The site on this plastocyanin-like domain-containing protein poses a mixed chemical problem. Its N-terminal segment offers backbone groups that need hydrogen-bond partners, together with hydrophobic side chains that give way to an acidic patch. A binder has to accommodate all of these within a short stretch.

Target sequence: MFGAVVIDPPGLPEVDHEYLLVQNETYLGPAGDSDGPADAAVAPENVATGVPSLTMFNGHATQYMHAPLAAQVGDRVRIWVLAAGPSKGVSFHVVGGQFDTVYKEGVYLLRPGETGGGGAQVLDLASAQGGFVELEFSEPGTYPFVNHSLAEAERGAKGLIRVSP

Starting minibinder, 69 residues: SRVRIKPLPGGLLVVRVRLEEGQVVDDIRVALDDDGRPILVIVLNARDYVETIVVDLNARYRKEIRRKN

Folding the sequences together gives this model.
């Protein structure tokens, strides 16, 4: 099955770390009458509610809490993000970080030396949209990333970046 | 290479293509080959040519360039 198509703009420079995060949602029905929540099945009719049971990066709600993305101080990090839906967008944010590059839907919204100064807190994607951000970390530490629609972060759209010296 | 293919868990493929200067994406679609197997077709348009990339579920691809009249 084809999962994603990533189209690099011409002349896209290499970076030290490059990651892809695909957000998707799962809508579960009630568990069977005799069993607990672990028996819950996918319930396509609940898609119309717009209230997913899980919102995940790359198909697992806790993956990047347990196995953080890695970087080093001073390394350039690129993170591609896709809001695969069916319903929710992504307000992609790195807590304690700031993006100096934002690329959305085929255009740079922020690019060092081209778009003026400043940094971005969020790459904002509606359902079906994609893009990337770039940043560098000046201090070691563990930096959360989230969908800043915090209900979705609580449903699983979060993880960690571990930055080593 | 301008075309890279990476499998993800669950049998999903991520297909990555680097555009050359002057190329724009004209079409991305899923189609069937002559044997009824799914293929991914990426059509890249440029001033003097069209490049078509076809990817199968075995993570193999081919490219074809057609010059414009």
């Amino acid at each position: 099955m084809f999962g994603a198509v990533v189209i690099d703009p011409p002349g896209l420079p290499e970076v030290d770390h490059e990651y892809l995060l695909v957000q998707n949602e799962t809508y579960l029905g009630p568990a069977g009458d005799s069993d607990g929540p672990a028996d819950a099945a996918v319930a396509p009719e609940n898609v119309a509610t717009g209230v997913p049971s899980l919102t995940m990066f790359n198909g697992h709600a806790t993956q990047y809490m347990h196995a953080p993305l890695a970087a080093q101080v001073g390394d350039r990090v690129r993170i591609w993000v896709l809001a695969a839906g069916p319903s929710k967008g992504v307000s992609f944010h790195v807590v304690g970080g700031q993006f100096d590059t934002v690329y959305k839907e085929g255009v740079y919204l922020l690019r060092p030396g081209e778009t003026g100064g400043g940094g971005a807190q969020v790459l904002d994607l509606a359902s079906a949209q994609g893009g990337f951000v770039e940043l560098e970390f000046s201090e070691p530490g563990t930096y959360p990333f989230v969908n800043h629609s915090l209900a979705e972060a609580e449903r699983g759209a979060k993880g960690l970046i571990r930055v080593s010296p | 290479s301008r075309v890279r293919i990476k499998p993800l868990p669950g049998g999903l493929l991520v297909v990555r293509v680097r555009l050359e200067e002057g190329q724009v994406v004209d079409d991305i679609r899923v189609a069937l080959d002559d044997d009824g197997r799914p293929i991914l077709v990426i059509v890249l348009n440029a001033r003097d040519y069209v490049e078509t990339i076809v990817v199968d579920l075995n993570a193999r691809y081919r490219k074809e360039i057609r010059r414009k009249n």

All structures and outcomes here are computed predictions, not measurements, and real binding may differ.

In the starting design, the binder's second strand and the following loop form backbone hydrogen bonds along the target from Met1 to Asp8. Binder Val25, Ile28, Leu40, Val55 and Leu57 together cover target Met1, Phe2, Val5 and Ile7. Each mutant is made from the running best and compared with it.

## Mutant 1: R16Q

The R16Q swap, in the binder's second strand, is predicted to strengthen binding. Arg16 forms salt bridges with target Asp8 and Glu18 but lies close to the like charge of target Arg78. Gln16 hydrogen-bonds to both acids and still rests against target Val6 and Asp8, so it probably keeps the polar pairing without the repulsion. Elsewhere, binder Arg2 and Lys6 gain salt bridges to target Glu14 and Glu18, respectively, and binder Arg18 meets target Leu12. R16Q is carried forward.

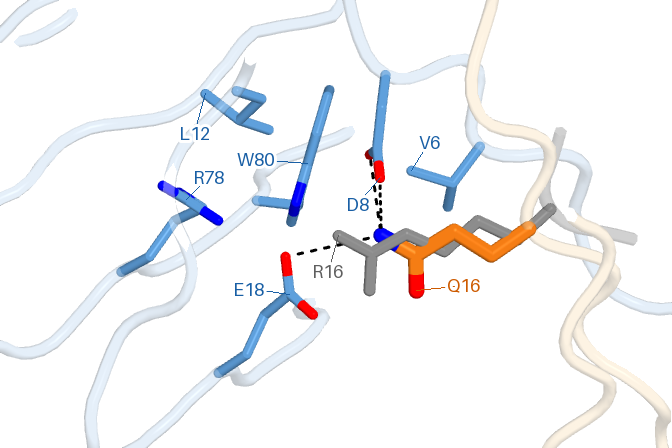
R16Q, with the old side chain in gray, the new one in orange and target residues including Val6, Asp8, Glu18 and Arg78 in blue. In every panel, a dashed line is a polar contact in that particular model; only those that persist from model to model count as bonds in the text.

## Mutant 2: Q16L and D56E

Combining Q16L with D56E, in the fifth strand, is expected to give a much weaker binder. No reliable bound arrangement emerges. Leucine cannot make the hydrogen bonds of Gln16 to target Asp8 and Glu18, whereas binder Asp56 only grazes target Phe2. Position 16 is thus the likelier cause, although the swaps are not tested separately.

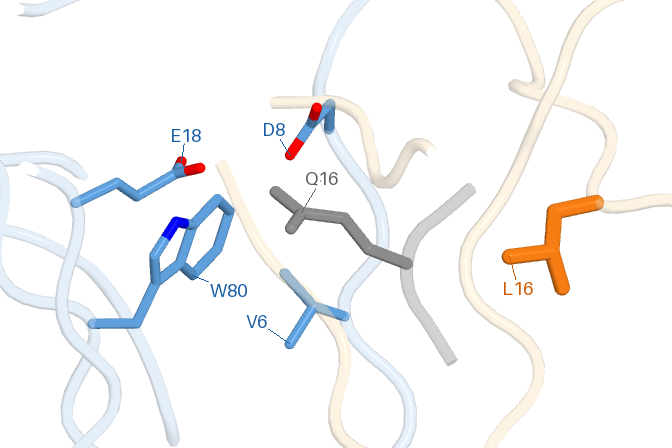
Q16L laid onto the earlier design's pose, with target Val6, Asp8, Glu18 and Trp80.

## Mutant 3: R4K and L19Y

R4K in the first strand and L19Y in the loop after the second have a strongly negative predicted effect. In the running best, Arg4 pairs with target Glu14, while Leu19 sits against target Ile7 and Pro10 and makes a backbone hydrogen bond to Asp8. The mutant cannot be placed with confidence. Lysine preserves the charge, so the bulky tyrosine may be the more disruptive change.

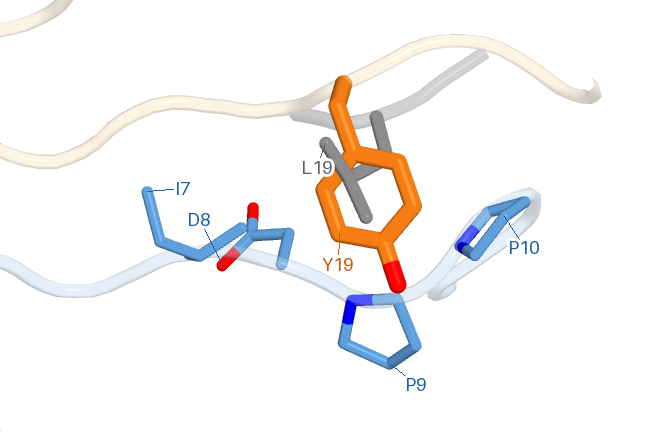
L19Y with target Ile7, Asp8, Pro9 and Pro10.

## Mutant 4: L19E

L19E alone is predicted to weaken binding greatly, and again no dependable complex results. Glutamate would put a negative charge against nonpolar target Ile7 and Pro10 and near Asp8, plausibly a poor exchange for the hydrophobic contact of leucine.

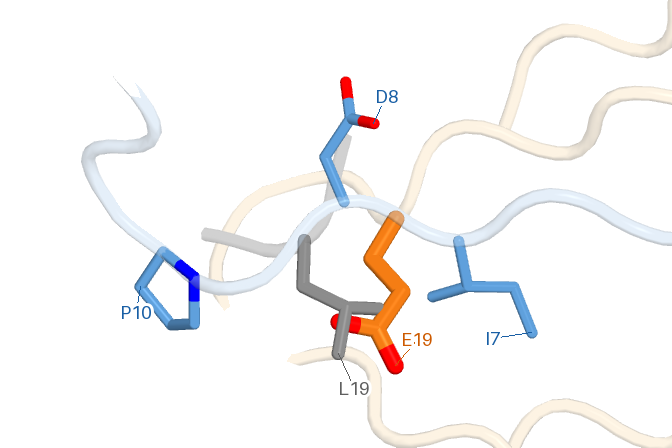
L19E beside target Ile7, Asp8 and Pro10.

## Mutant 5: L8V and E21K

With L8V in the first strand and E21K in a loop, the mutant is expected to be a far weaker binder. Val8 keeps the contact with target Asn58, but Lys21 loses that with target Pro10. Binder Leu12 trades target Met1 for Phe2 and Val22, and binder Leu13 loses its backbone bonds to target Met1 and Gly3. This fraying of the strand pairing may explain the decline, but cannot be assigned to either swap.

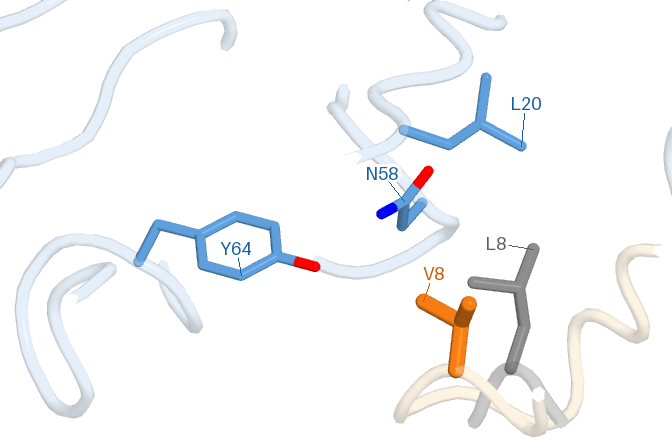
L8V with target Leu20, Asn58 and Tyr64.

## Mutant 6: L19M and E21R

The predicted effect of the loop swaps L19M and E21R is negative. Met19 retains the contacts of leucine, including the backbone bond, while Arg21 only brushes target Pro10. Binder Ile28 gains contact with target Ile7, but binder Arg2 and Arg18 disengage from target Glu14 and Leu12, respectively. Flexible, nonpolar methionine appears to fit the site, though either swap could carry the cost.

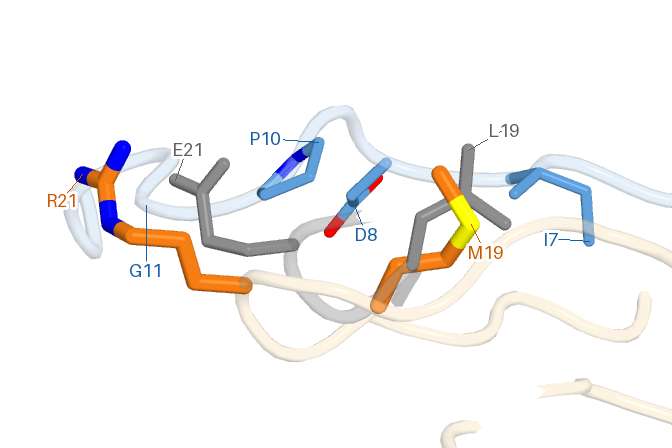
L19M and E21R with target Ile7, Asp8, Pro10 and Gly11.

## Mutant 7: L13Q

L13Q, in the second strand, is predicted to leave binding essentially unchanged. Like leucine, Gln13 makes backbone hydrogen bonds to target Met1, Gly3 and Ala4 and lies against Phe2. The position seems to work mainly through its backbone, which would explain the tolerance. The swap is not kept.

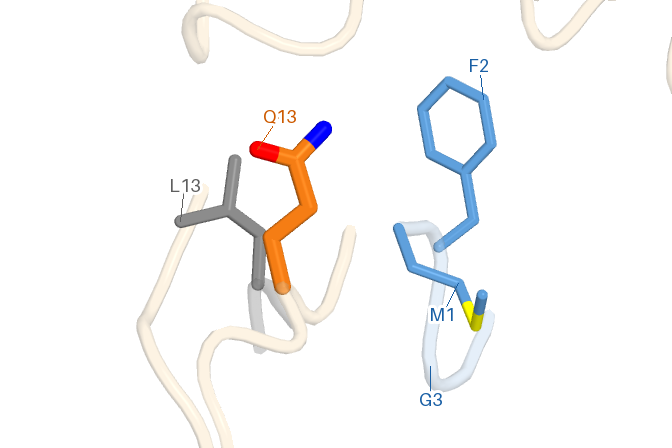
L13Q alongside target Met1, Phe2 and Gly3.

## Mutant 8: R18L

A weaker binder is expected from R18L, at the end of the second strand. In the running best, Arg18 touches target Asp8 and Leu12, forming a salt bridge with the former and a hydrogen bond to the backbone of the latter. Leucine keeps only the packing against Asp8. A new contact between binder Val17 and target Ile7 apparently fails to make up for the lost polar interactions.

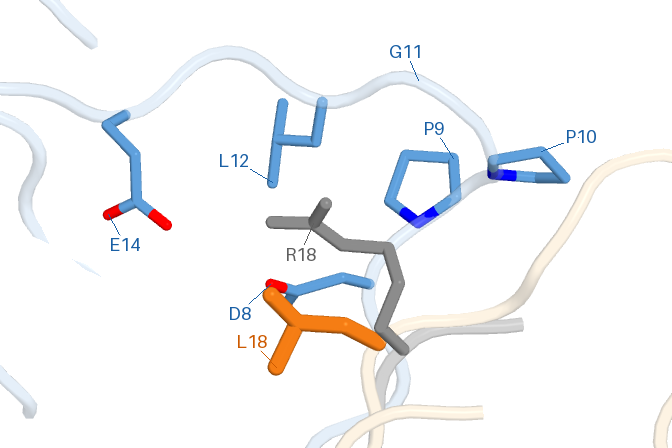
R18L with target residues including Asp8, Leu12 and Glu14.

## Mutant 9: R4E and P38K

Together, R4E and the fourth-strand swap P38K are predicted to weaken binding sharply. Reversing the charge at binder position 4 removes the salt bridge to target Glu14, while Lys38, like proline, scarcely reaches target Phe2. Binder Leu19 also loses its backbone bond to target Asp8, and binder Glu21 leaves target Pro10. Repulsion from the acidic patch is a reasonable explanation, but P38K may contribute.

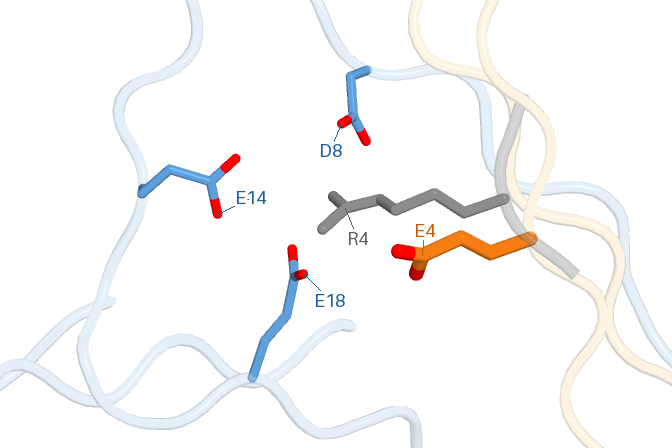
R4E with target Asp8, Glu14 and Glu18.

## Mutant 10: L19W

For L19W, the predicted effect is strongly negative. The model finds no convincing placement, so there are no new contacts to inspect. The indole ring is probably too large for the space leucine occupies against target Ile7 and Pro10, suggesting that hydrophobicity alone is not enough.

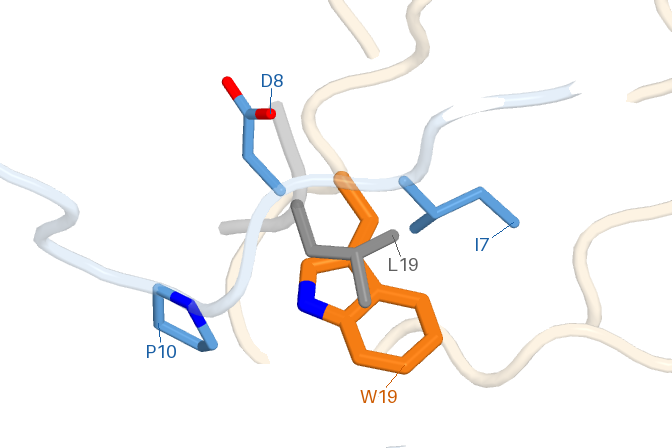
L19W next to target Ile7, Asp8 and Pro10.

## Mutant 11: R18V and L57Y

Pairing R18V with the loop swap L57Y is expected to yield a much weaker binder. Val18 still touches target Asp8 but loses the salt bridge and the contacts with target Leu12. Binder Leu57 covers target Met1 and Phe2, whereas tyrosine finds no stable partner, and binder Leu12 and Leu13 also let go of Met1. Both ends of the paired strand lose contacts, so both swaps may matter.

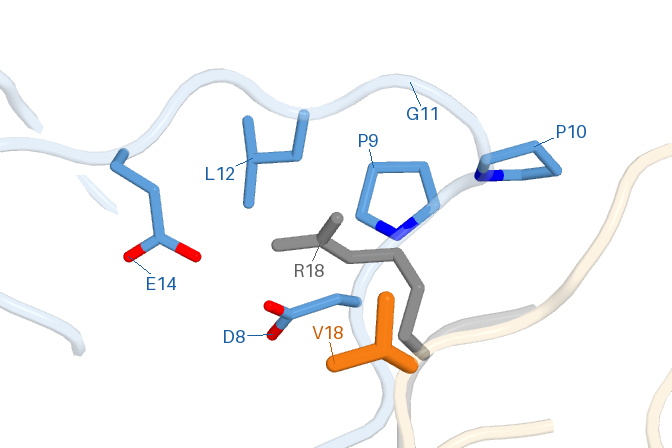
R18V with target residues including Asp8, Pro10 and Leu12.

## Mutant 12: R18V and L57R

R18V with L57R is also predicted to weaken binding greatly. Val18 shows the same losses as before, and Arg57 keeps contact with target Phe2 but not Met1. A charged group may cover this nonpolar spot less well than leucine, although without R18V alone the cost cannot be divided between the swaps.

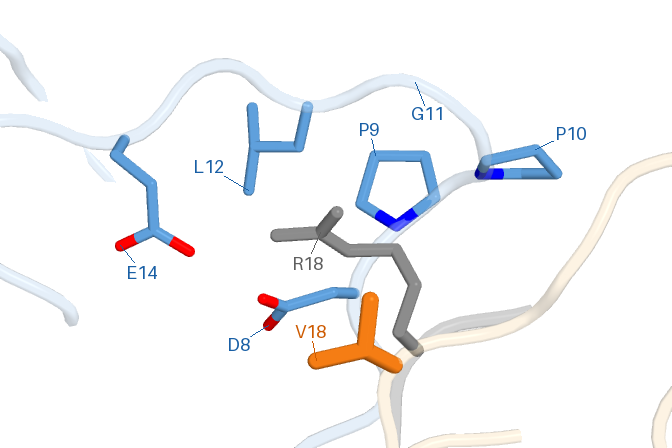
R18V with target Asp8 through Leu12, and Glu14.

## Mutant 13: Q16K

Q16K has a large negative predicted effect. Lys16 replaces the hydrogen bonds of glutamine with salt bridges to target Asp8 and Glu18, and stays against Val6. However, it no longer packs against Asp8, and binder Lys6 loses its own bridge to Glu18. As with the original arginine, a positive charge here may compete with neighboring binder residues for the same acid.

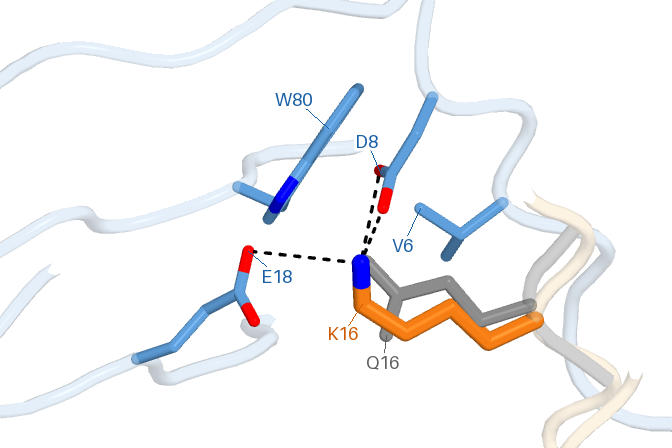
Q16K with target Val6, Asp8, Glu18 and Trp80.

## Mutant 14: K6R and L12E

K6R in the first strand and L12E in the second are together predicted to strengthen binding. Arg6 gives up the salt bridge to target Glu18 and only skims Leu20, while Glu12 lies against target Met1 and Gly3, as leucine does. Binder Arg2 loses its bridge to target Glu14, and binder Arg18 its contact with target Leu12. These contacts do not explain the gain, and neither swap can take sole credit. Both enter the running best, in which binder Arg4 pairs with target Glu18.

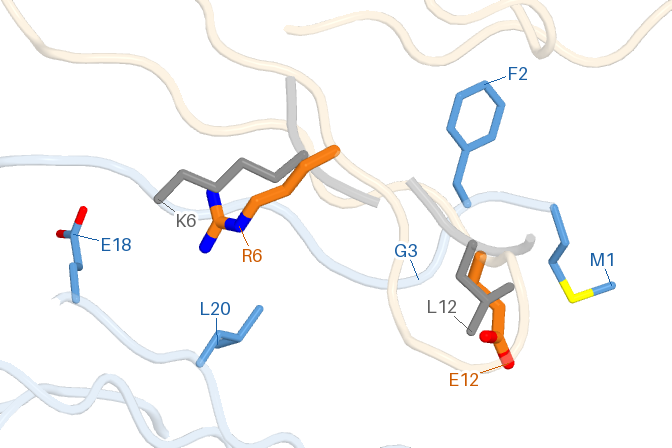
L12E and K6R with target Met1, Phe2, Gly3, Glu18 and Leu20.

## Mutant 15: Q16R and L57Q

The mutant carrying Q16R and L57Q is expected to be a far weaker binder. Arg16 regains its bridges to target Asp8 and Glu18 along with its closeness to Arg78, and binder Arg4 loses Glu18. Gln57 still touches target Phe2 but exchanges packing against Met1 for a hydrogen bond to its backbone. The result fits a penalty for positive charge at position 16, though L57Q may add to it.

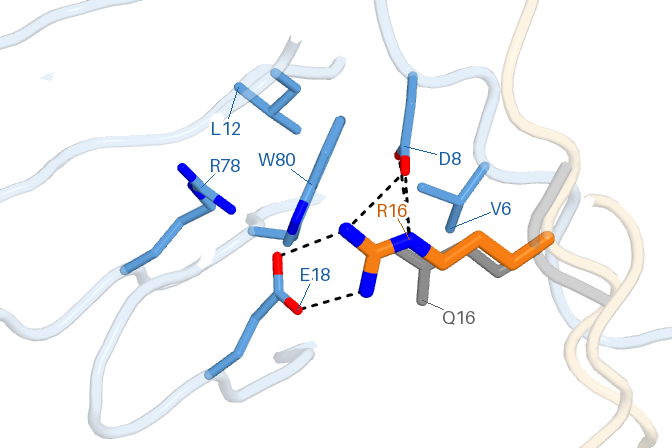
Q16R with target residues including Asp8, Glu18 and Arg78.

## Mutant 16: P38M

The predicted effect of P38M is neutral. Methionine extends from the fourth strand to target Phe2, which proline hardly reaches. Binder Leu13, Leu40, Val55 and Leu57 already contact that residue, so further cover may add little. The running best keeps proline.

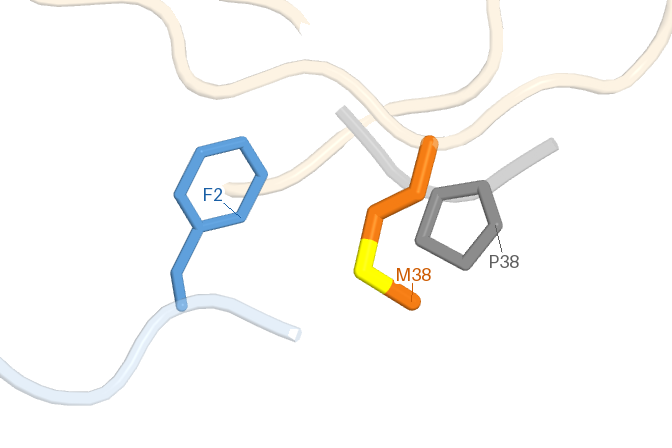
P38M beside target Phe2.

## Mutant 17: L19F

L19F is predicted to weaken binding severely. Phe19 still meets target Ile7 and Pro10, and binder Val17 gains contact with Ile7, but the backbone bond from position 19 to target Asp8 is lost. The rigid ring may displace the backbone, an inference consistent with the tyrosine and tryptophan mutants.

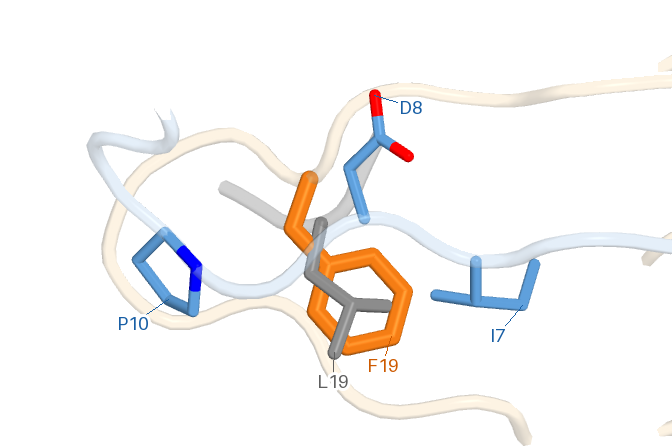
L19F with target Ile7, Asp8 and Pro10.

## The final design

The overall best is mutant 14, which carries K6R, L12E and R16Q. It is expected to be a much stronger binder than the starting design, and its interface is predicted with confidence.

Final sequence: SRVRIRPLPGGELVVQVRLEEGQVVDDIRVALDDDGRPILVIVLNARDYVETIVVDLNARYRKEIRRKN

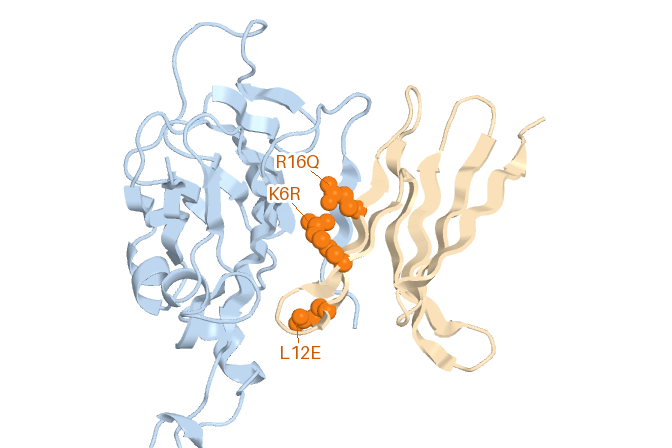
The final complex, with the target in pale blue, the binder in pale orange and side chains that differ from the start as orange spheres.

## What the target wants from a binder

The predictions favor an unbroken strand pairing, with the backbones of binder residues 13, 15, 17 and 19 bonded along target Met1 to Asp8. Nonpolar side chains at binder positions 14, 25, 28, 40, 55 and 57 cover the hydrophobic surface. Of these, only Leu57 is varied, always alongside another swap, and no mutant with a more polar residue there is favored. Binder position 19 does best with leucine, and aromatic or acidic replacements are best avoided.

Near the acidic patch, the predictions favor neutral, hydrogen-bonding glutamine at binder position 16, arginine at 18 and, on evidence from paired swaps, arginine at 4. Paired swaps likewise support keeping binder Leu8 and Glu21, and adopting Arg6 with Glu12. Glutamine at 13 and methionine at 38 are tolerated without benefit. A positive charge at 16 is disfavored despite its salt bridges, as are changes that loosen either end of the strand pairing.